The nanobody covered a largely helical surface on the MAGE domain of mouse melanoma-associated antigen B16, made up of the domain's first helix, parts of neighbouring helices and two loops bearing aromatic side chains. All structures here were generated by a model, and all binding effects were predicted from them, not measured.

Target sequence: VDGKVDFLVNYMLYKYQVKEVMSMNDIMTLIVREDEDRFHEILMRASERMEMVFGLDVKEVDPINHCYALFIKLGLTYDGMRNDEYSFPKTGLLILILGVVFMKGNRATEEEIWEVLNPMGIYAGMTHFMFGDPRELITDEFVREQYLEYQPIANSDPIQYEYVWGLRAKAETSKMRVLEFVAKVHGSDPTVFLSQYEEA

Starting nanobody: DVQLVESGGGLVQAGGSLRLSCAASGFSISEYYMYWGRQAPGKGREWVSGIFPVPGITAYAKSVKGRFTISRDNAKNTLYLQMNNLKPEDTALYYCARQSFGYGGYPYWGQGTQVTVSS

Backbone model:
């Protein structure tokens, strides 16, 4: 089952790249095969990974013929995909960073961002197989796409920088939807924020 | 029991070629995203090239695109990296990895094989 979940995730990434829908019959034939009674488990677990890692929702778009498609999560209009190269969707990382900014009081220092990303295997000084240069992606691309603003902290010495939500993030999504996503990635109930409040 | 064993490294002059192999056991490489990474002295790990299980689409880091070719032989359960037009900056410990897509998951990877490119 575990290998079949990974296989399905890879198949979904391919289908998203080529902009094709996926049929239940193809998934059963190519990936699930002899494990028919576990189809829903495999689909659910693959869908959760698509959501949490890549920021894509898997939806049944033809319930009669049981076809599925992938959609950018939370109403966002960005996935970071390039049309002339095979690449990985960037939306999951974007939503995670938006969540961190929200949870840190609507701004987060660069250090606070890396404290969250480092345990997940994402480091400023190391290329990542999905994200390339993660600092460049966050500091340059997400800012250029207007999801983040990267600005100096007033009166800091030496000068330090912080992230806030950009206008595109504010227009496209909500703090509650982002909080729910972050709770899933962290492995916690969305009420973790309320627990911190109660402890304070 | 998952194992990955790299081989094929060595010393080669700049402009030369090497072919690395990664023999996998305990799982089928046909079902996983597999990749090669490298670690140069005093530097962090760097992703080099990956191959998807279906339909076998490949991806490359900018620094090696056009020079390196990733491939696999599912019957031998073996991953390959053909490295052409090698440069001194390609000197590193090269390792293969099996990756599941998830935050906080660590890849399975082997001991690596040393590639040294002399000027």
């Amino acid at each position: 089952v575990d290998g079949k979940v990974d296989f399905l995730v890879n198949y979904m990434l391919y289908k998203y790249q080529v902009k094709e829908v996926m049929s239940m019959n193809d998934i059963m034939t190519l990936i699930v095969r002899e494990d028919e009674d576990r189809f829903h488990e495999i689909l659910m677990r693959a869908s959760e990974r698509m959501e949490m890692v890549f920021g894509l929702d898997v939806k049944e778009v033809d319930p009669i013929n049981h076809c599925y498609a992938l959609f950018i999560k939370l109403g966002l209009t960005y996935d970071g995909m390039r049309n002339d190269e095979y690449s990985f969707p960037k939306t999951g990382l974007l939503i995670l960073i938006l969540g961190v900014v929200f949870m840190k009081g609507n701004r987060a220092t660069e250090e606070e961002i890396w404290e969250v990303l480092n345990p997940m295997g994402i480091y400023a000084g190391m290329t990542h197989f999905m994200f390339g240069d993660p600092r460049e992606l966050i500091t340059d691309e997400f800012v250029r796409e207007q999801y983040l603003e990267y600005q100096p902290i007033a009166n800091s010495d030496p000068i330090q920088y912080e992230y806030v939500w950009g206008l595109r993030a504010k227009a496209e999504t909500s703090k509650m939807r982002v909080l729910e996503f972050v709770a899933k990635v962290h492995g916690s109930d969305p009420t973790v924020f309320l627990s911190q409040y109660e402890e304070a | 029991d998952v194992q990955l064993v790299e081989s094929g490294g060595g010393l080669v002059q700049a402009g030369g070629s090497l072919r690395l192999s990664c023999a996998a056991s305990g799982f089928s490489i046909s079902e996983y995203y597999m990749y090669w990474g490298r670690q140069a002295p005093g530097k962090g790990r760097e992703w080099v090239s990956g191959i998807f299980p279906v339909p076998g689409i490949t991806a490359y880091a900018k620094s090696v695109k056009g020079r390196f070719t990733i491939s696999r032989d599912n019957a031998k359960n073996t991953l390959y990296l053909q490295m052409n037009n090698l440069k001194p900056e390609d000197t590193a410990l090269y390792y293969c990895a099996r990756q599941s897509f998830g935050y906080g998951g660590y890849p399975y990877w082997g001991q690596g094989t040393q590639v040294t490119v002399s000027s």

Residues were numbered sequentially along each chain, not by an antibody scheme. Every substitution was made in the binder, on the running best.

## Round 1

Tyr33Phe and Ser100Asp came first. In CDR1, Tyr33 had rested against target Phe88 and Phe129, while Ser100 in CDR3 had hydrogen-bonded to target Asp6. Predicted affinity fell sharply, and the starting design stayed. No reliable pose emerged, but a carboxylate beside Asp6 could have traded a hydrogen bond for repulsion.

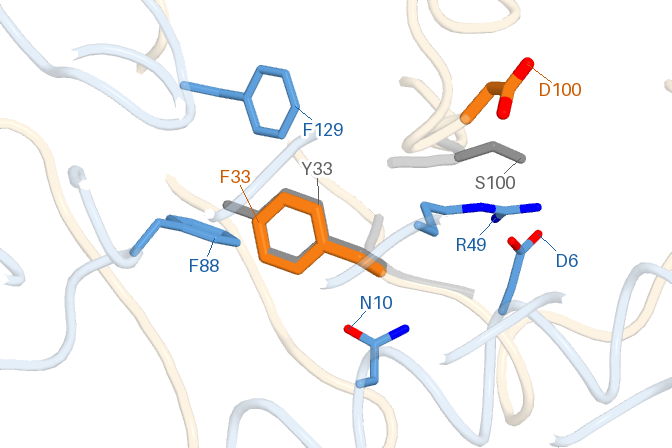
Tyr33Phe and Ser100Asp near target Asp6, Phe88 and Phe129, with old side chains gray, new ones orange and target residues blue. Here and below, any dashes link polar atoms that lie close in one sampled model; the text goes by what most predictions agree on, which may be fewer bonds.

## Round 2

Pro55Ile and Thr58Leu changed CDR2, where the proline had met target Tyr14 and the threonine had only grazed target Tyr86. The pair came out behind in the prediction and was dropped. Its placement was uncertain; losing proline's backbone constraint may have loosened the loop.

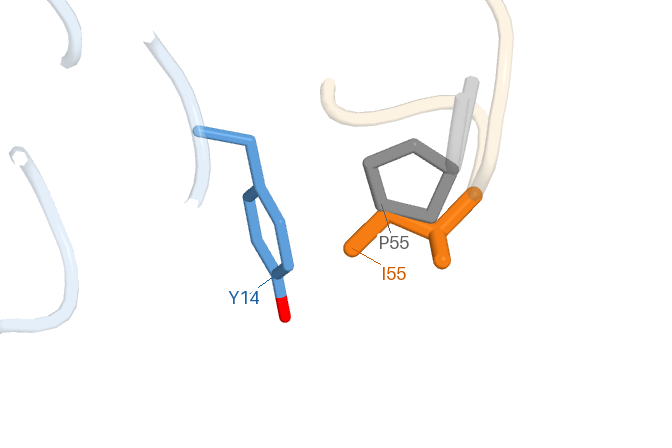
Pro55Ile beside target Tyr14.

## Round 3

Tyr33Leu replaced the ring lying against target Phe88 and Phe129, and Tyr106Ile changed a CDR3 residue with no lasting target contact. Together they were predicted to diminish binding greatly, and neither was kept. The model could not settle on a complex. Either ring might have supported the interface or the shape of the loops.

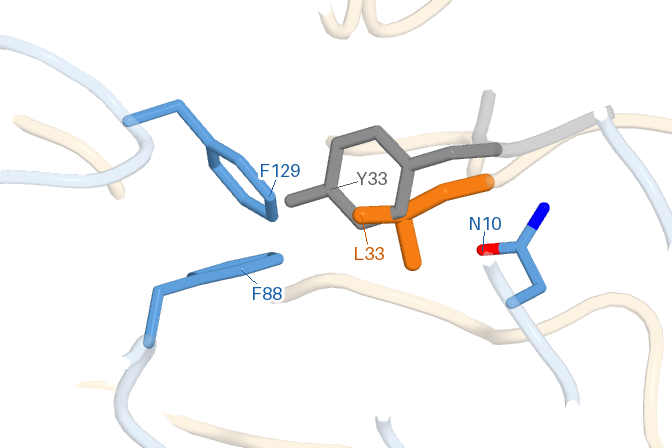
Tyr33Leu near target Asn10, Phe88 and Phe129.

## Round 4

Gln99Trp and Tyr103Val both lay in CDR3. Gln99 had touched target Phe129; Tyr103 had hydrogen-bonded to the target backbone at Val53 and Leu93 and contacted Val53, Met120 and Ile122. The variant was inferior by the score and was set aside. Without a dependable pose, crowding at 99 and lost reach at 103 remained guesses.

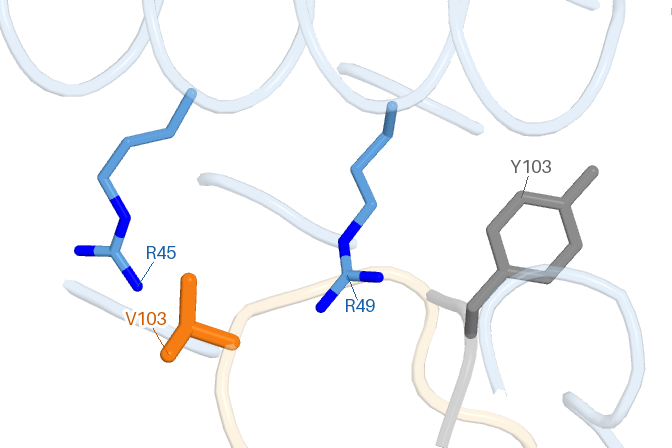
Tyr103Val near target Arg45 and Arg49, with the old binder overlaid on the new pose.

## Round 5

Tyr103Trp alone enlarged that hydrogen-bonding ring. Predicted affinity was about unchanged, so the starting design remained the running best. The indole bonded to the backbone of target Met52 and lay among Met52, Val53, Leu93, Met120, Ile122 and Phe131. Losses elsewhere, including the backbone hydrogen bond from framework Trp47 to target Thr127, may have offset this broader contact.

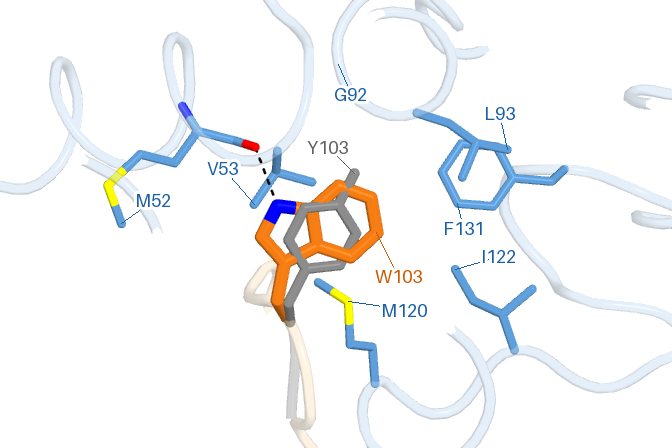
Tyr103Trp among target Met52, Val53, Leu93, Met120, Ile122 and Phe131.

## Round 6

Phe52Leu and Val54Phe moved an aromatic ring along CDR2. Phe52 had contacted target Asn10, Tyr86 and Phe88, and Val54 only target Phe7. Predicted affinity rose, and this became the running best.

In a shifted pose, Leu52 kept only Tyr86, but the binder's new Phe54 reached target Phe7, Tyr11 and Tyr14 and made a backbone hydrogen bond to Asn10. Covering these aromatics along one helix face plausibly outweighed the lost contacts, though the two substitutions were not separated here.

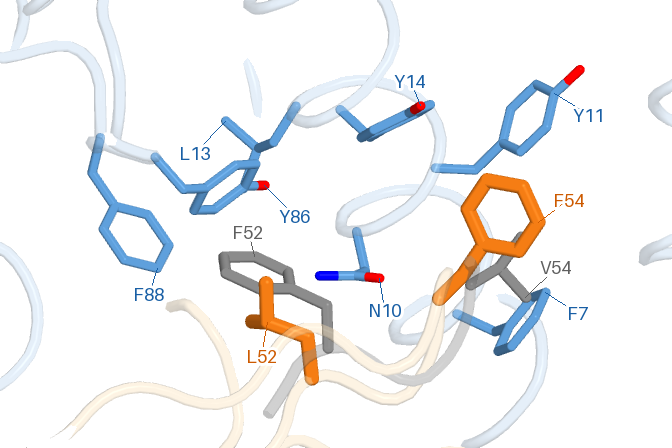
Val54Phe and Phe52Leu near target Phe7, Asn10, Tyr11, Tyr14, Tyr86 and Phe88.

## Round 7

Phe54Gly removed the side chain spanning target Phe7, Tyr11 and Tyr14. It came out far behind in the prediction, and phenylalanine stayed. No trustworthy pose was found. Glycine probably left the aromatic patch uncovered and made CDR2 more flexible.

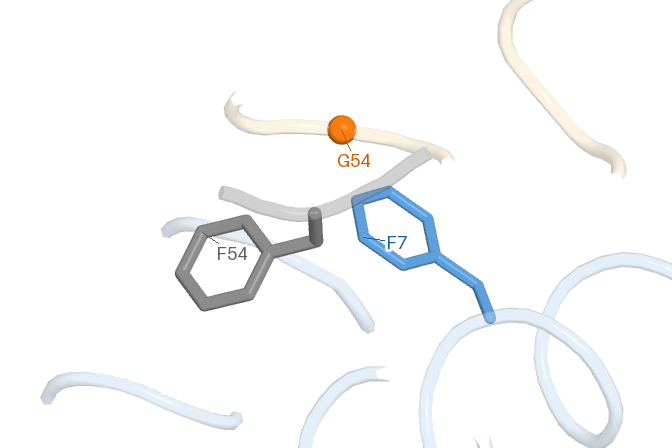
Phe54Gly near target Phe7, with the old binder superposed on the new pose.

## Round 8

Pro55Tyr, Ser100Asn and Phe101Tyr came together. Pro55 had touched target Tyr14, and Ser100 had bonded to target Asp6. Phe101 had sat among the target's Val9, Asn10, Leu13, Phe54, Phe88 and Phe129, with backbone hydrogen bonds to Asp6 and Arg49.

Predicted affinity fell steeply, and all were discarded. The binding geometry was unresolved. An added hydroxyl might have fitted poorly in the mostly nonpolar pocket around 101, but either other change could have been responsible.

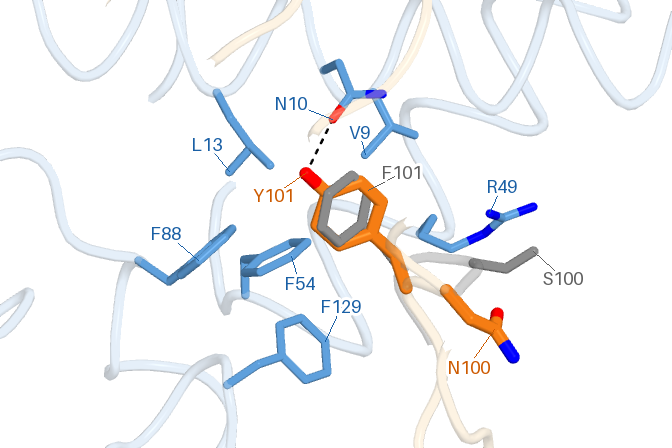
Phe101Tyr and Ser100Asn near target Val9, Leu13, Arg49, Phe54, Phe88 and Phe129.

## Round 9

Gln99Ile put a branched hydrocarbon where glutamine had met target Phe129. It was slightly inferior by the score and was not retained. Ile99 still met Phe129, but the pose moved: binder Tyr35 gained that ring too, while binder Tyr32 and Pro53 lost target Gly3 and Phe7, respectively. The exchanged contacts did not clearly explain the small decline.

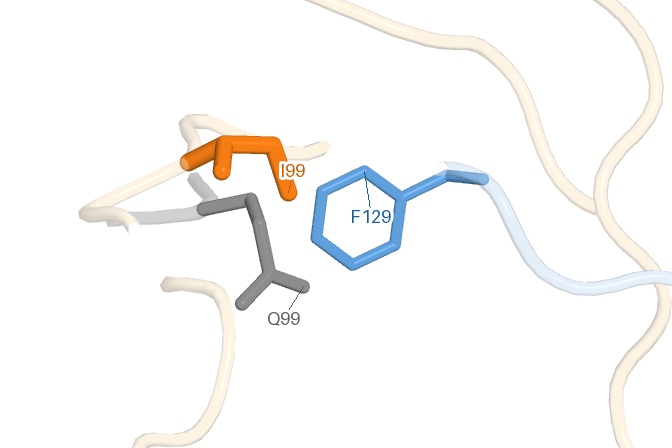
Gln99Ile beside target Phe129.

## Round 10

Phe54Val shortened the residue covering target Phe7, Tyr11 and Tyr14, and Tyr103Leu removed the ring bonded to the target backbone at Val53 and Leu93. The prediction was roughly level, leaving the running best in place.

Val54 touched only target Tyr14, and Leu103 only target Met52. The shifted binder gained backbone hydrogen bonds from Glu31 to target Phe7 and from Trp47 to target Thr127, which may have compensated.

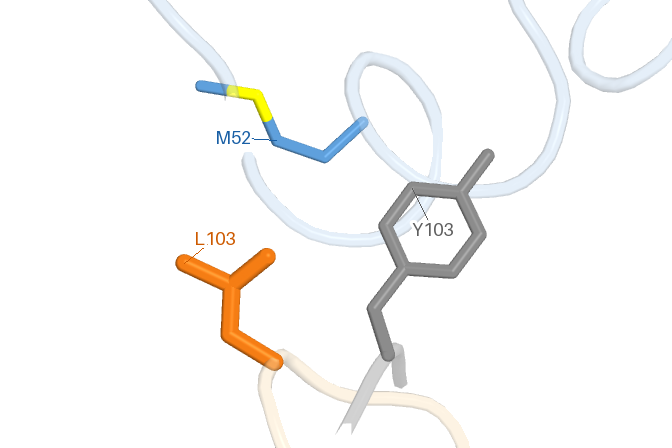
Tyr103Leu beside target Met52, with the old binder overlaid on the new pose.

## Round 11

Tyr33Phe, Pro53Met and Pro55Gly altered CDR1 and CDR2. Tyr33 had contacted target Phe129, Pro53 target Phe7 and Asn10, and Pro55 target Tyr14. Predicted affinity hardly moved, and none was carried forward.

In the adjusted pose, Phe33 met target Tyr86, Phe88 and Phe129, Met53 kept the proline's partners, and Gly55 scarcely reached Tyr14. Gains on the target's loops perhaps balanced losses on its helix.

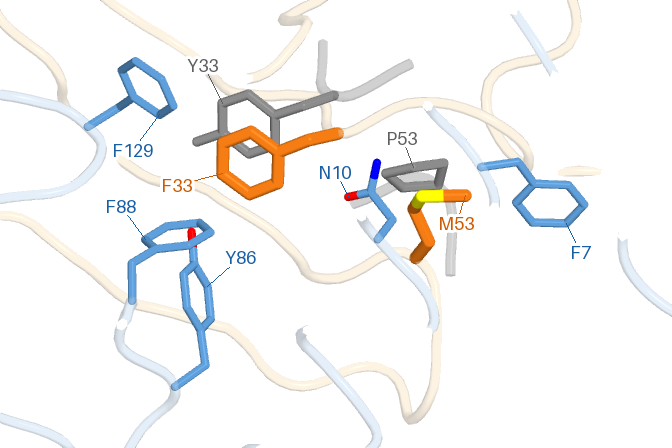
Tyr33Phe and Pro53Met near target Phe7, Asn10, Tyr86, Phe88 and Phe129.

## Round 12

Phe54Thr placed a small polar side chain where the ring had met target Phe7, Tyr11 and Tyr14. It was predicted to diminish binding markedly and was rejected. The binder could not be placed with confidence. As with glycine, reduced coverage of the aromatic patch was a likely cause.

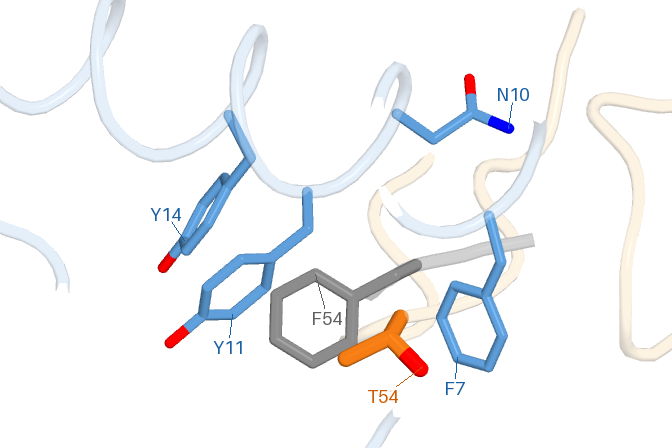
Phe54Thr near target Phe7, Asn10, Tyr11 and Tyr14.

## Round 13

Glu31Trp replaced a CDR1 residue touching target Gly3, and Ser100Arg replaced the hydrogen-bond partner of target Asp6. The pair about tied with the running best by the score and was not adopted.

Trp31 spread over target Gly3, Lys4, Phe7 and Arg33. However, Arg100 lay near the like charge of target Arg49, and binder Tyr103 lost its hydrogen bonds as the pose shifted. These effects may have cancelled.

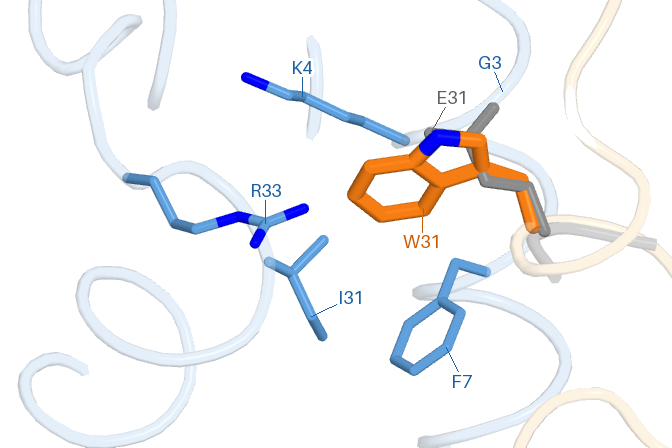
Glu31Trp near target Gly3, Lys4, Phe7 and Arg33.

## Round 14

Tyr33Phe took the hydroxyl from the ring beside target Phe129, while Phe54Val shrank the residue on target Phe7, Tyr11 and Tyr14. The variant came out well behind in the prediction, a large loss, and was dropped.

It gave no credible pose. Both substitutions had appeared in neutral combinations, so context seemed to matter: valine may have lacked the compensating contacts of round 10.

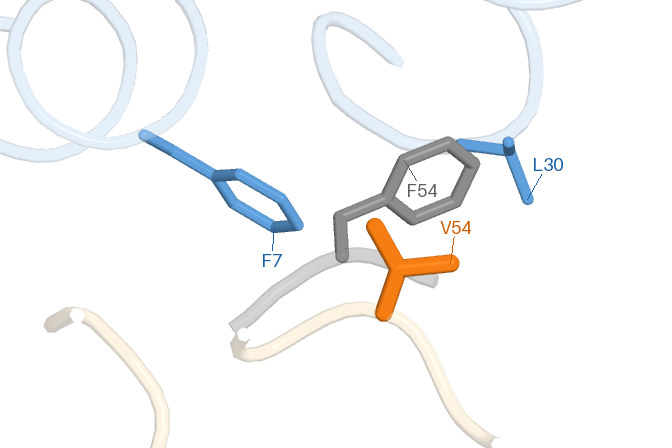
Phe54Val near target Phe7 and Leu30, with the old binder superposed on the new pose.

## Round 15

Pro107Val changed a residue late in CDR3 that had made no consistent target contact. Predicted affinity rose sharply, giving a new running best.

Val107 made no steady contact either, but the pose shifted. Binder Glu31, Tyr33 and Tyr35 gained target Phe7, Phe88 and Phe129, respectively, while contacts with target Gly3 and between binder Pro55 and target Tyr14 were lost. The benefit was presumably indirect, perhaps because removing proline let CDR3 settle differently.

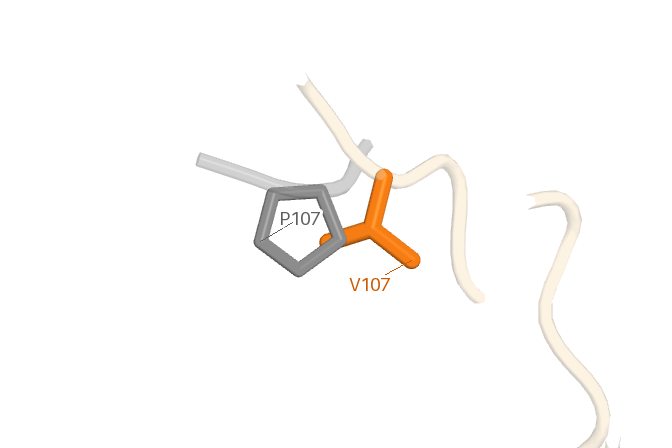
Pro107Val, with no target residue near enough to be drawn.

## Round 16

Glu31Ile and Gln99Val made two polar positions hydrophobic. In the running best, Glu31 had touched target Phe7 and formed a salt bridge with target Arg33, and Gln99 had leaned on target Phe129. The pair was predicted to boost binding and was carried forward.

Ile31 contacted target Gly3 and Phe7, with a backbone hydrogen bond to Asn10. Val99 kept Phe129, now joined by binder Val107. Nonpolar contact may have been worth more than the salt bridge. Since isoleucine at 99 had been slightly unfavorable earlier, hydrophobicity alone was no sufficient explanation there.

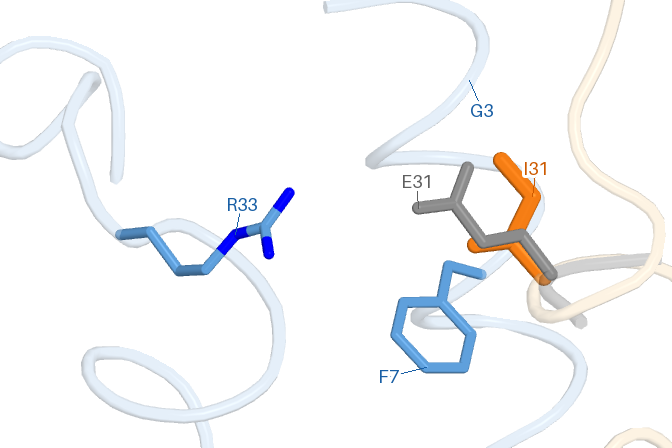
Glu31Ile near target Gly3, Phe7 and Arg33.

## Round 17

Ser30Asn, Ala59Asn and Gly102Leu enlarged a residue in each CDR. Ser30 had only skimmed target Phe7, Ala59 target Tyr86, and Gly102 target Arg49 and Val53. The variant came out slightly ahead in the prediction and became the running best.

Asn30 stayed marginal, Asn59 settled against Tyr86, and Leu102 reached target Asp2, Val5 and Asp6. Binder Phe101 also gained a backbone hydrogen bond to Asp6. Filling space at the interface's edges could have supplied the modest gain.

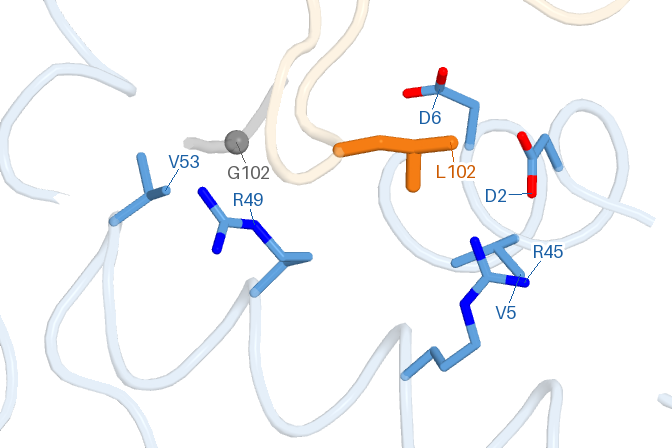
Gly102Leu near target Asp2, Val5, Asp6, Arg49 and Val53.

## Round 18

Asn30Ser, Ile31Glu and Leu52Phe restored starting residues. Asn30 had brushed target Phe7, Ile31 had contacted target Gly3 and Phe7, and Leu52 had met target Tyr14 and Tyr86. The variant was probably inferior by the score, and the running best stood.

Ser30 and Glu31 made only glancing contact. Phe52 reached target Tyr86, Ser87 and Phe88, but binder Ile57 lost target Tyr14, and framework Lys65 lost its salt bridge to target Glu85. Poorer helix coverage may have contributed.

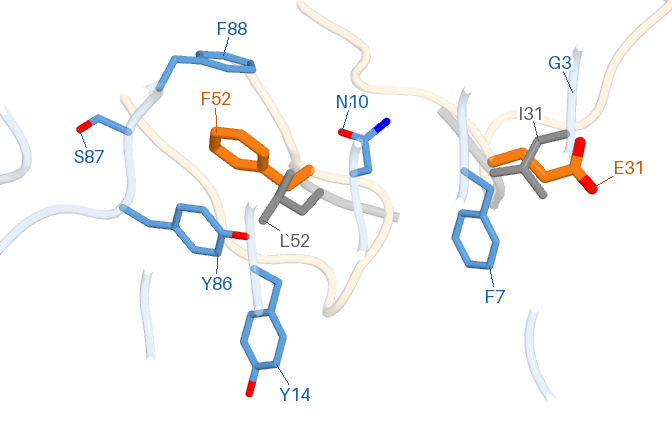
Leu52Phe and Ile31Glu near target Gly3, Phe7, Tyr14, Tyr86 and Phe88.

## The resulting design

The overall best came from round 17 and was far ahead of the start in the prediction, with a confidently modelled interface. It carried Ser30Asn, Glu31Ile, Phe52Leu, Val54Phe, Ala59Asn, Gln99Val, Gly102Leu and Pro107Val.

Final nanobody: DVQLVESGGGLVQAGGSLRLSCAASGFSINIYYMYWGRQAPGKGREWVSGILPFPGITNYAKSVKGRFTISRDNAKNTLYLQMNNLKPEDTALYYCARVSFLYGGYVYWGQGTQVTVSS

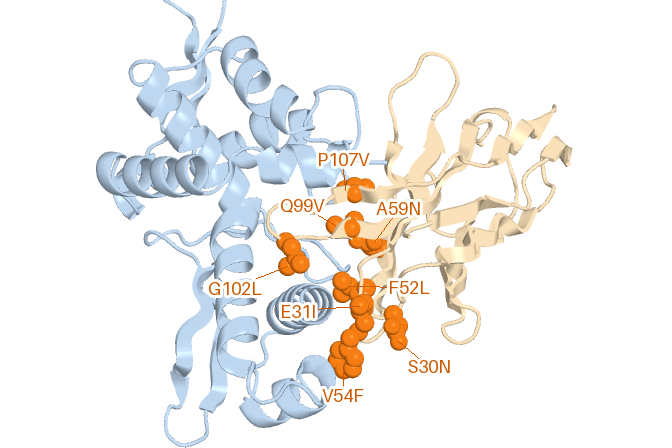
The whole final complex, with the target pale blue, the binder pale orange and side chains that differ from the start as orange spheres.

## What the predictions favored

The predictions favored aromatic and nonpolar side chains over two target patches. On the helix bearing Phe7, Tyr11 and Tyr14, the clearest preference was phenylalanine at binder position 54, flanked by Ile31, Leu52, Pro53, Pro55 and Ile57. Around target Phe88 and Phe129, binder Phe101 filled a hydrophobic pocket, supported by rings at 33 and 35 and a compact valine at 99. Valine was also strongly favored over proline at binder position 107, apparently through the pose it allowed.

At the edges, the best design kept a small, neutral Ser100 bonded to target Asp6, paired Lys65 with target Glu85, and set Leu102 against the start of the helix. Binder position 103 tolerated tryptophan without predicted gain.

The predictions argued most directly against glycine or threonine at binder position 54, and valine there held level in only one of two combinations. Less certainly, because these changes never came alone, they gave no support to a charge at 100, near both target Asp6 and Arg49, to losing the ring at 33, or to adding a hydroxyl at 101.